The target is a bacterial 2Fe-2S ferredoxin-type domain-containing protein.

Target sequence: MLILKQFNLENIKITFKVDGIETSVVGEKDKTVLDSAIDNDIDAPYSCRGGACATCIGKIKNGKVELEQNYILTDSELEDGLILTCQAYPKSENIYIDIDDV

Starting nanobody, numbered sequentially along the chain: QLQLVESGGGLVQPGGSLRLSCEASGFISDYYIDYWYRQAPGKQRELVAFITSSGITRYADSVKGRFTISRDNAKNTVYLQMNSLRPEDTAIYYCAKLQILGNVLEFYWGKGTPVTVSS

Backbone model:
């Protein structure tokens, strides 16, 4: 793991798959996955941004995220690998979010 | 840090059987989903089957009735029993695991094990 200068913790790349196209953007540890998408003109779904609805759903297929709220998705949603992108903060250097496979 | 290592791949004739294994080493959370994916040359990686920490299973239509996913918790090992193999099952097979600990989610991949179905 880490050690040295931990520069890798600040070199966050988030890849979004939307409409069959993969687009990588620079993420930030204090910015949600959704906000990184919006700030880079990725057409990611959202409605409330507060985690009270299921419109900001994406599917994680690589990397590590931490949800702001400690809610667990339903068993069915967990089986599909779904996350709430409006609640998710990057915790690894490389993160892959599939928006098409929701 | 969790590591996943697949084994059991190889060359088999059509109609044959193989059992793939995926051994996990490291910390395993209470809530997780184990997956088998596969990727044929020139194609996108596709889900084959999954099994949740509570034991719920699901299969891709193309393998339903021929493949069985299972888990041995004592060995931290997930299996894919593949029966009635066909040439279209030829692919690199990857295990994967989604771990959920509190509010942290992390997705891990194995490095893959090749399966070739050919006469």
């Amino acid at each position: 793991m880490l050690i040295l200068k931990q520069f890798n913790l600040e070199n966050i790349k988030i890849t979004f798959k939307v409409d069959g196209i993969e687009t990588s953007v620079v993420g930030e540890k204090d910015k949600t996955v959704l906000d990184s998408a919006i700030d880079n003109d990725i057409d990611a779904p959202y409605s409330c941004r507060g985690g009270a609805c299921a419109t900001c759903i994406g599917k994680i297929k690589n990397g590590k995220v931490e949800l702001e709220q400690n809610y667990i998705l339903t068993d069915s949603e967990l089986e599909d690998g779904l996350i709430l992108t409006c609640q998710a903060y990057p915790k690894s250097e490389n993160i892959y979010i599939d928006i098409d496979d929701v | 840090q969790l590591q996943l290592v697949e084994s059991g791949g190889g060359l088999v004739q059509p109609g044959g059987s193989l059992r793939l294994s995926c051994e996990a080493s490291g910390f395993i959370s209470d809530y997780y989903i184990d997956y088998w994916y596969r990727q044929a040359p020139g194609k996108q990686r596709e889900l084959v089957a999954f099994i949740t920490s509570s034991g719920i299973t699901r299969y891709a239509d193309s393998v339903k009735g021929r493949f069985t996913i299972s888990r041995d918790n004592a060995k931290n090992t997930v299996y894919l029993q593949m029966n009635s193999l066909r040439p279209e099952d030829t692919a690199i097979y990857y295990c994967a695991k989604l771990q959920i600990l509190g509010n942290v989610l992390e997705f891990y991949w194995g490095k893959g094990t090749p399966v070739t179905v050919s006469s």

All structures and binding effects here are computed rather than measured, and may be mistaken.

The first design changes Leu98 to Pro in the binder's CDR3 and is predicted to be a large step back from the parent sequence, the best design so far. Leu98 only grazes target Ile60, Leu78 and Gly81, yet the variant has no reliable binding pose. Proline restricts the backbone and lacks an amide hydrogen, so it may distort the base of the loop.

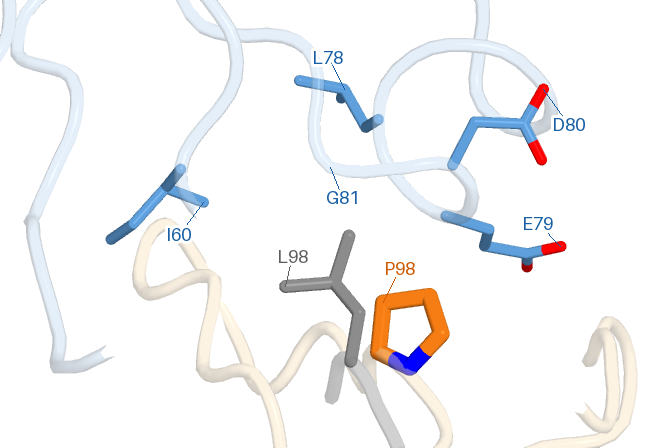
Leu98 to Pro near target Ile60, Leu78 and Gly81, with the old side chain in gray, the new one in orange and target residues in blue. Only one of the repeated predictions is pictured each time, with dashes for its possible hydrogen bonds; a bond that most other predictions lack is treated as absent in the text.

Introducing Phe107 to Gln into the parent's CDR3 greatly loosens its predicted grip. Phe107 rests against target Ile60, Lys61 and Asn62 while its backbone hydrogen-bonds to that of Gly63. With glutamine, the binder cannot be placed with confidence, suggesting that a flexible polar chain is a poor substitute for the ring's broad nonpolar face.

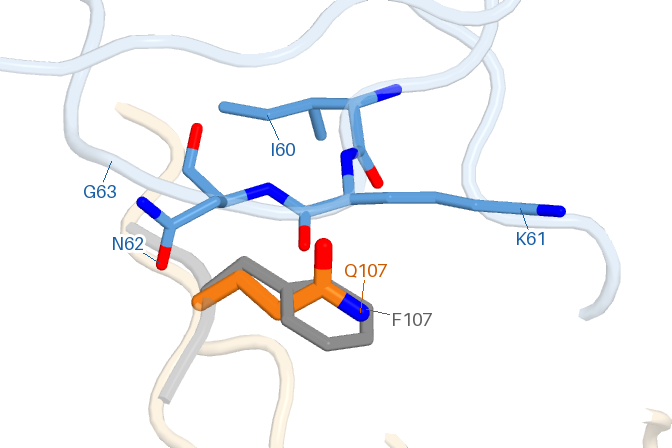
Phe107 to Gln, overlaid on the parent's pose, beside target residues Ile60 through Gly63.

For Ile33 to Leu in CDR1, the prediction is sharply reduced binding. Ile33 lies against target Leu78 and Glu79, whereas the leucine design finds no dependable pose. The two side chains are the same size but branch at different carbons, so shape probably matters here.

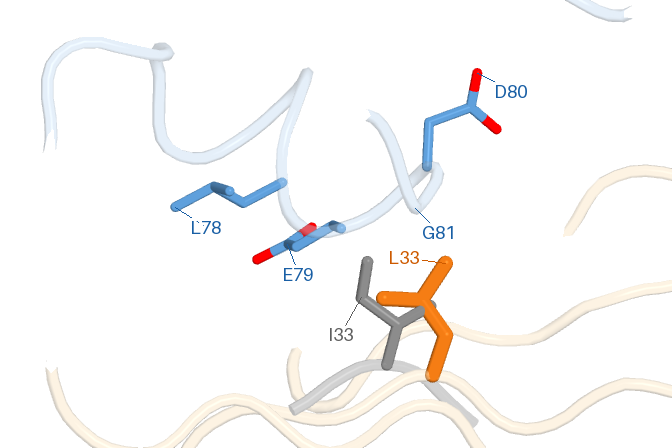
Ile33 to Leu, with target residues Leu78 through Gly81.

With Glu106 to Ser in CDR3, engagement with the target likely fades. Glu106 lies along target Lys64 and forms a salt bridge with it. Serine is short and neutral, and the loss of both reach and charge may explain why the modelled complex becomes uncertain.

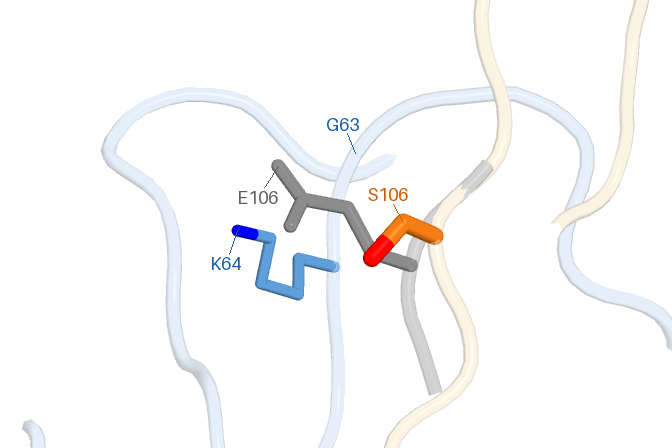
Glu106 to Ser, with target Gly63 and Lys64.

The verdict on Val104 to Arg, also in CDR3, is poorer predicted binding. Val104 contacts target Lys64 and Glu66, but no clear pose emerges with arginine. Although arginine could in principle pair with the glutamate, it also brings bulk and positive charge close to the lysine, which may outweigh any gain.

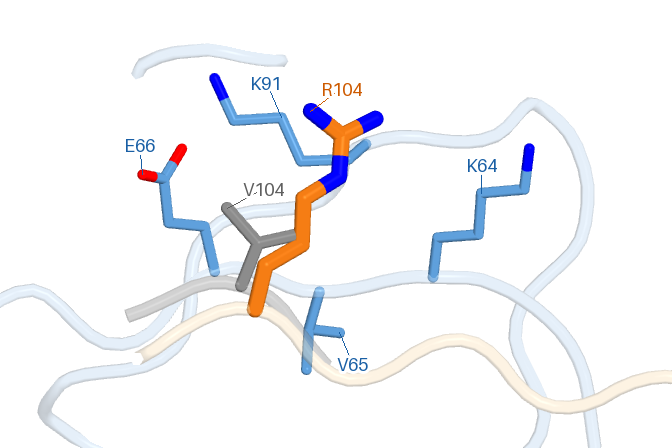
Val104 to Arg among target Lys64, Val65, Glu66 and Lys91.

Phe107 to Ser is a severe predicted regression from the parent sequence. Serine's small polar side chain presumably cannot cover the surface that the ring occupies on target Ile60, Lys61 and Asn62. The backbone atoms that bond to target Gly63 are still available, yet the binder has no convincing placement.

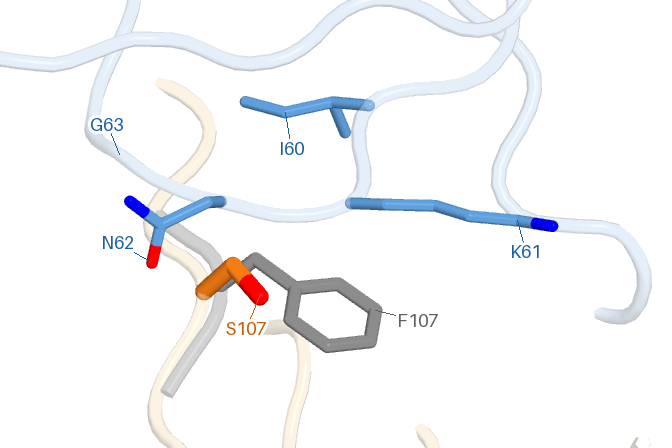
Phe107 to Ser, superimposed on the parent's pose, with target residues Ile60 through Gly63.

Grafting Glu106 to Tyr onto the parent sequence weakens its modelled hold, and the pose becomes doubtful. Tyrosine offers much more packing surface than serine, but neither can form the salt bridge to target Lys64. Their similar outcomes point to charge as the useful property.

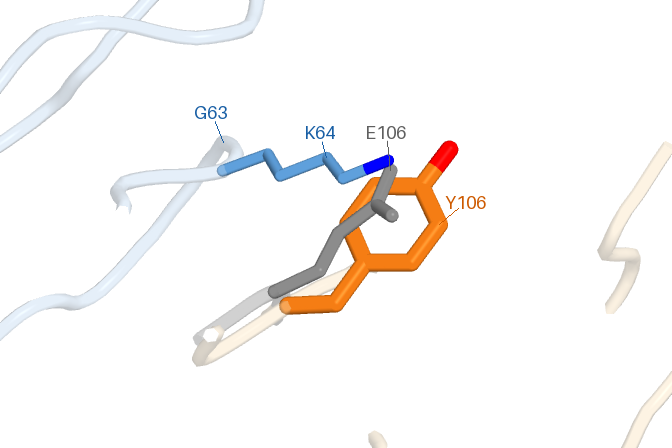
Glu106 to Tyr beside target Gly63 and Lys64.

Gly102 to Asn in CDR3 is predicted to reduce binding greatly. Gly102 only brushes target Asn70, so its contacts do not explain why the variant lacks a settled pose. Glycine allows backbone angles and tight spacing that other residues tolerate less well, and the loop may depend on this.

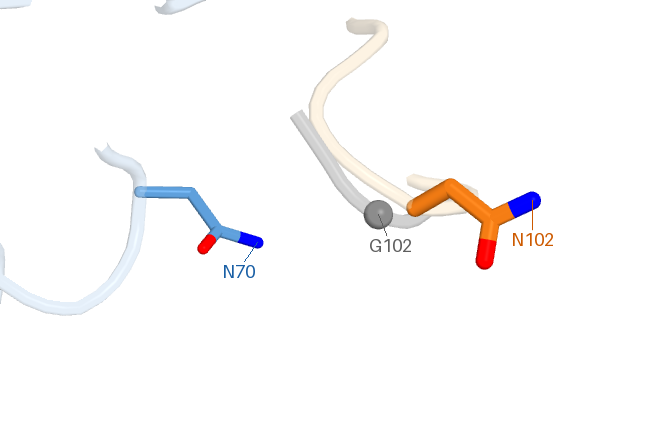
Gly102 to Asn beside target Asn70.

On changing Glu106 to Arg, the binder's engagement likely falls steeply. The salt-bridge partner of target Lys64 becomes a like charge, and no trustworthy pose remains. A simple inference fits all three mutations here: removing the attraction is costly, and replacing it with repulsion costs more.

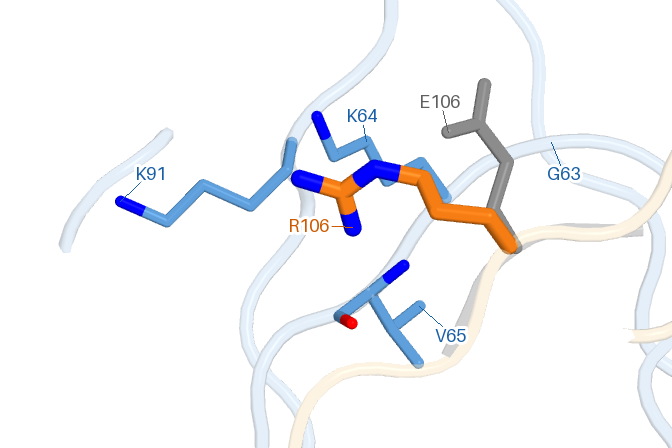
Glu106 to Arg, overlaid on the parent's pose, with target Gly63, Lys64, Val65 and Lys91.

The result for Ile33 to Thr is greatly improved predicted binding. In place of isoleucine's packing against target Leu78 and Glu79, threonine makes a hydrogen bond to the Glu79 backbone. Elsewhere, binder Leu98 gains contact with target Glu79, and binder framework residue Trp109 with target Asn62. A smaller side chain that keeps isoleucine's branch at the beta carbon may let the surfaces settle together. This design becomes the parent sequence.

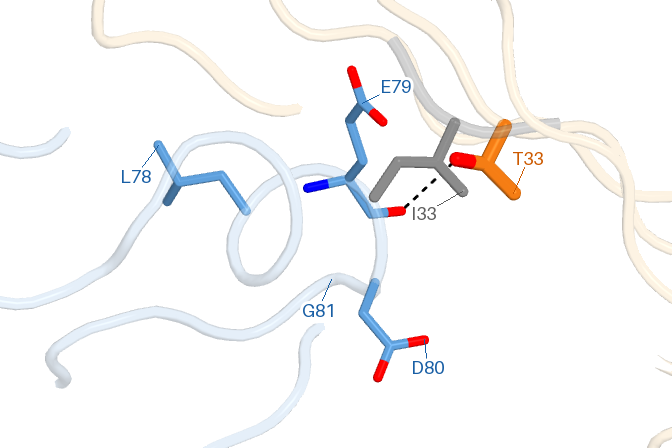
Ile33 to Thr, with target residues Leu78 through Gly81.

Against the new parent, Ile100 to Ser in CDR3 is a large predicted setback. Ile100 packs against target Leu78 and Glu79, while serine keeps no lasting contact. Binder Leu98 picks up target Gly81, but this apparently cannot make up for the lost hydrophobic packing.

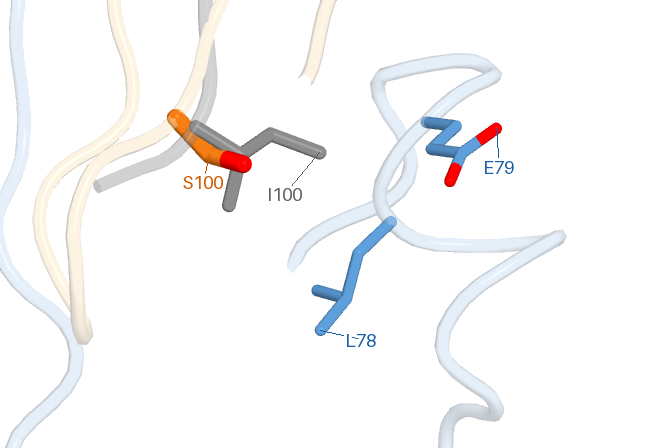
Ile100 to Ser beside target Leu78 and Glu79.

Putting Phe107 to Asn into the parent sequence greatly loosens its expected grip and leaves the pose unresolved. Like glutamine and serine, asparagine puts a smaller polar group where the ring meets target Ile60, Lys61 and Asn62. This patch seems to need a large nonpolar partner.

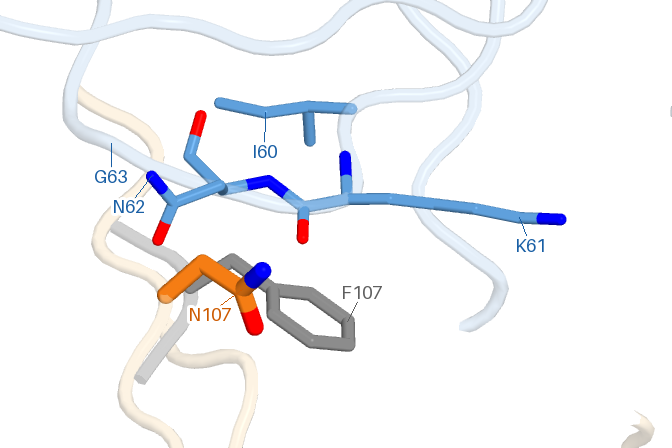
Phe107 to Asn, laid over the parent's pose, with target residues Ile60 through Gly63.

For Tyr108 to Arg in CDR3, the prediction is enhanced binding. Neither residue touches the target consistently, and the only gain is between binder Leu98 and target Gly81, so the contacts offer little explanation. The added positive charge may attract this acidic target from a distance. Arg108 joins Thr33 in the parent sequence.

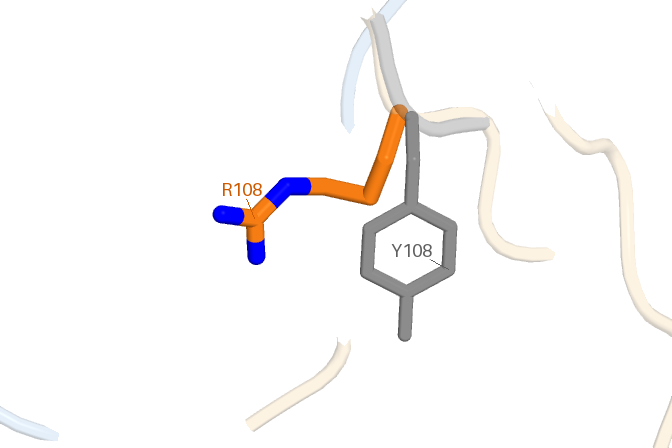
Tyr108 to Arg, with no target residue near enough to be drawn.

With Leu98 to Tyr, engagement likely weakens a great deal. Leucine contacts target Glu79 and Gly81. Tyrosine keeps both, adds Ile60 and Leu78, and hydrogen-bonds to the Leu78 backbone, while binder Leu105 gains packing against target Val65. These additions do not account for the outcome. The larger ring may crowd the site or strain the loop, so extra contacts need not mean a better fit.

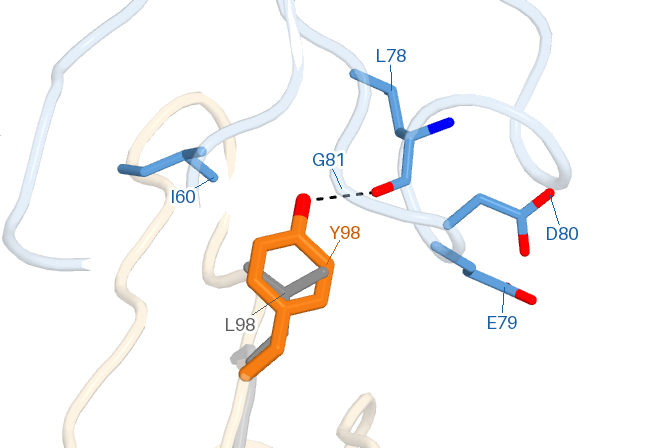
Leu98 to Tyr, with target Ile60 and residues Leu78 through Gly81.

Leu105 to Lys in CDR3 comes out with far poorer predicted binding. Leu105 pairs its backbone with that of target Val65 and sets its side chain against target Leu67 and Ile83. The lysine design has no reliable pose, plausibly because a charged group is costly to bury against these hydrophobic residues.

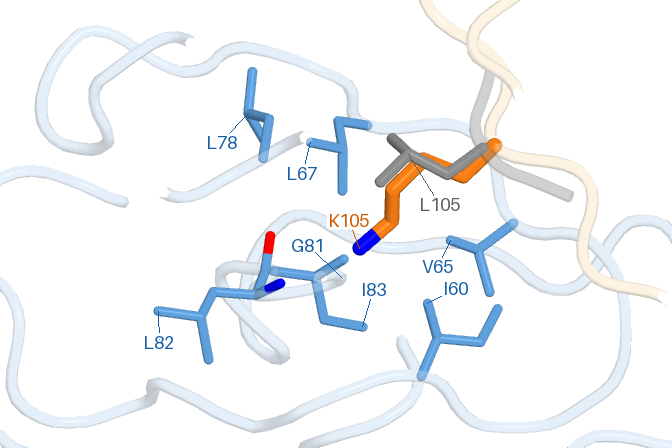
Leu105 to Lys, overlaid on the parent's pose, with target residues including Val65, Leu67 and Ile83.

Asn103 to Gly in CDR3 is a predicted regression from the parent sequence. Asn103 packs against and hydrogen-bonds to target Glu66, and bonds to the backbone of target Leu67 through both its main chain and its side chain. Glycine retains only the main-chain bond. The missing side-chain interactions, perhaps with added flexibility, probably explain the decline.

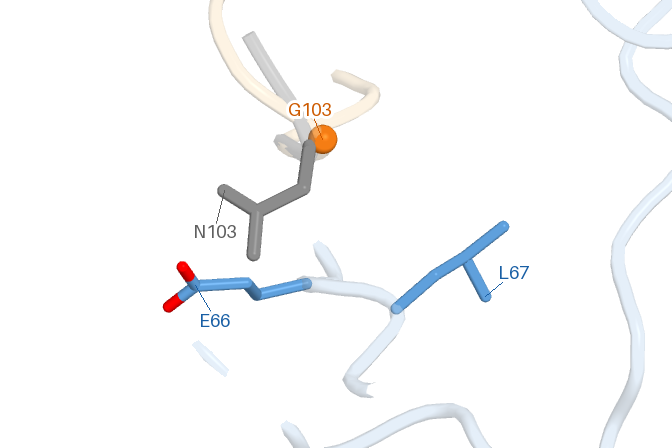
Asn103 to Gly beside target Glu66 and Leu67.

Introducing Leu98 to Phe greatly loosens the parent's computed grip. Leucine's packing against target Glu79 and Gly81 gives way to an uncertain pose. Since phenylalanine and tyrosine both fare badly, the likely difficulty is the rigid, bulky ring they share.

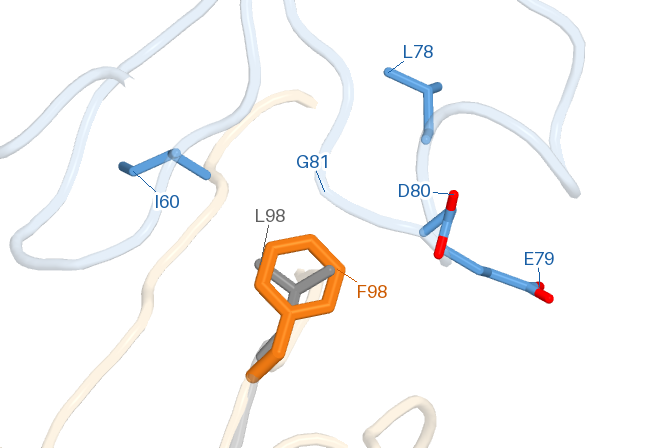
Leu98 to Phe, with target Ile60 and residues Leu78 through Gly81.

Thr33 to Val is predicted to leave binding about the same. Valine trades the hydrogen bond to the backbone of target Glu79 for packing against that residue, while binder Leu98 loses target Gly81 and binder Ile100 loses target Glu79. Valine resembles threonine in shape but has no hydroxyl, so threonine's advantage over isoleucine probably owes more to compactness than to the hydrogen bond. The parent keeps Thr33.

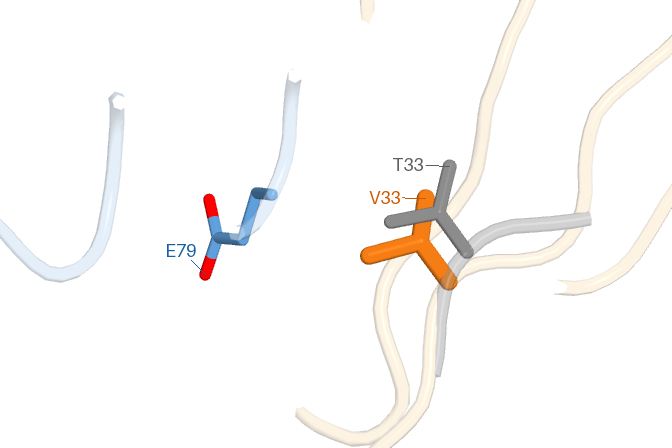
Thr33 to Val beside target Glu79.

With Tyr31 to Arg in CDR1, engagement with the target likely intensifies. Tyr31 makes no persistent contact, whereas arginine forms salt bridges with target Asp75 and Glu79, packs against Asp75 and hydrogen-bonds to its backbone. A long, positively charged side chain appears well suited to this acidic helix, and the mutation is kept.

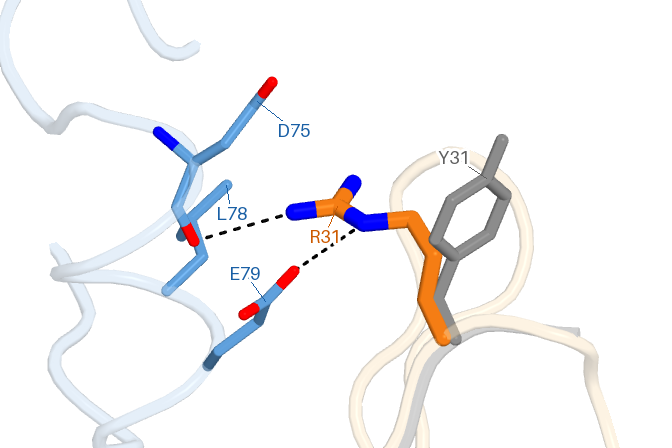
Tyr31 to Arg, with target Asp75, Leu78 and Glu79.

The best design overall combines Ile33 to Thr, Tyr108 to Arg and Tyr31 to Arg. Its interface is modelled with confidence, and it is predicted to bind far better than the starting nanobody.

Final sequence: QLQLVESGGGLVQPGGSLRLSCEASGFISDRYTDYWYRQAPGKQRELVAFITSSGITRYADSVKGRFTISRDNAKNTVYLQMNSLRPEDTAIYYCAKLQILGNVLEFRWGKGTPVTVSS

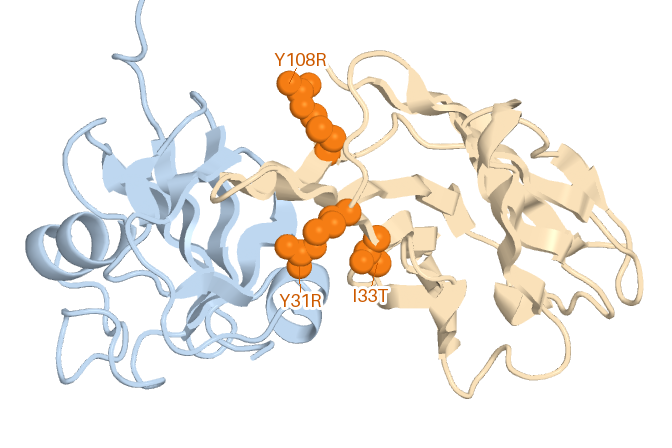
The whole final complex, with the target in pale blue, the binder in pale orange and side chains that differ from the start as orange spheres.

The predictions favor a binder whose CDR3 runs along the target from Ile60 to Leu67, with binder Asn103, Leu105 and Phe107 making backbone hydrogen bonds to target Leu67, Val65 and Gly63, respectively. Their side chains matter too: asparagine is preferred to glycine at 103, a hydrophobic residue suits 105, and a large nonpolar ring suits 107. Binder Val104 and Trp109 extend this contact. Glutamate is favored at 106, beside target Lys64, although the final model shows packing there without the earlier salt bridge.

At the target's acidic helix, from Asp75 to Asp80, the predictions favor arginine at binder position 31, a small beta-branched residue such as threonine or valine at 33, and aliphatic packing from Leu98 and Ile100. Arginine is also favored at 108, without direct contact. They disfavor proline or aromatic rings at 98, leucine at 33, serine at 100, asparagine in place of Gly102, and smaller polar residues at 107. Positive charge has to be placed with care: even on this acidic target, it is predicted to weaken binding at binder positions 104, 105 and 106.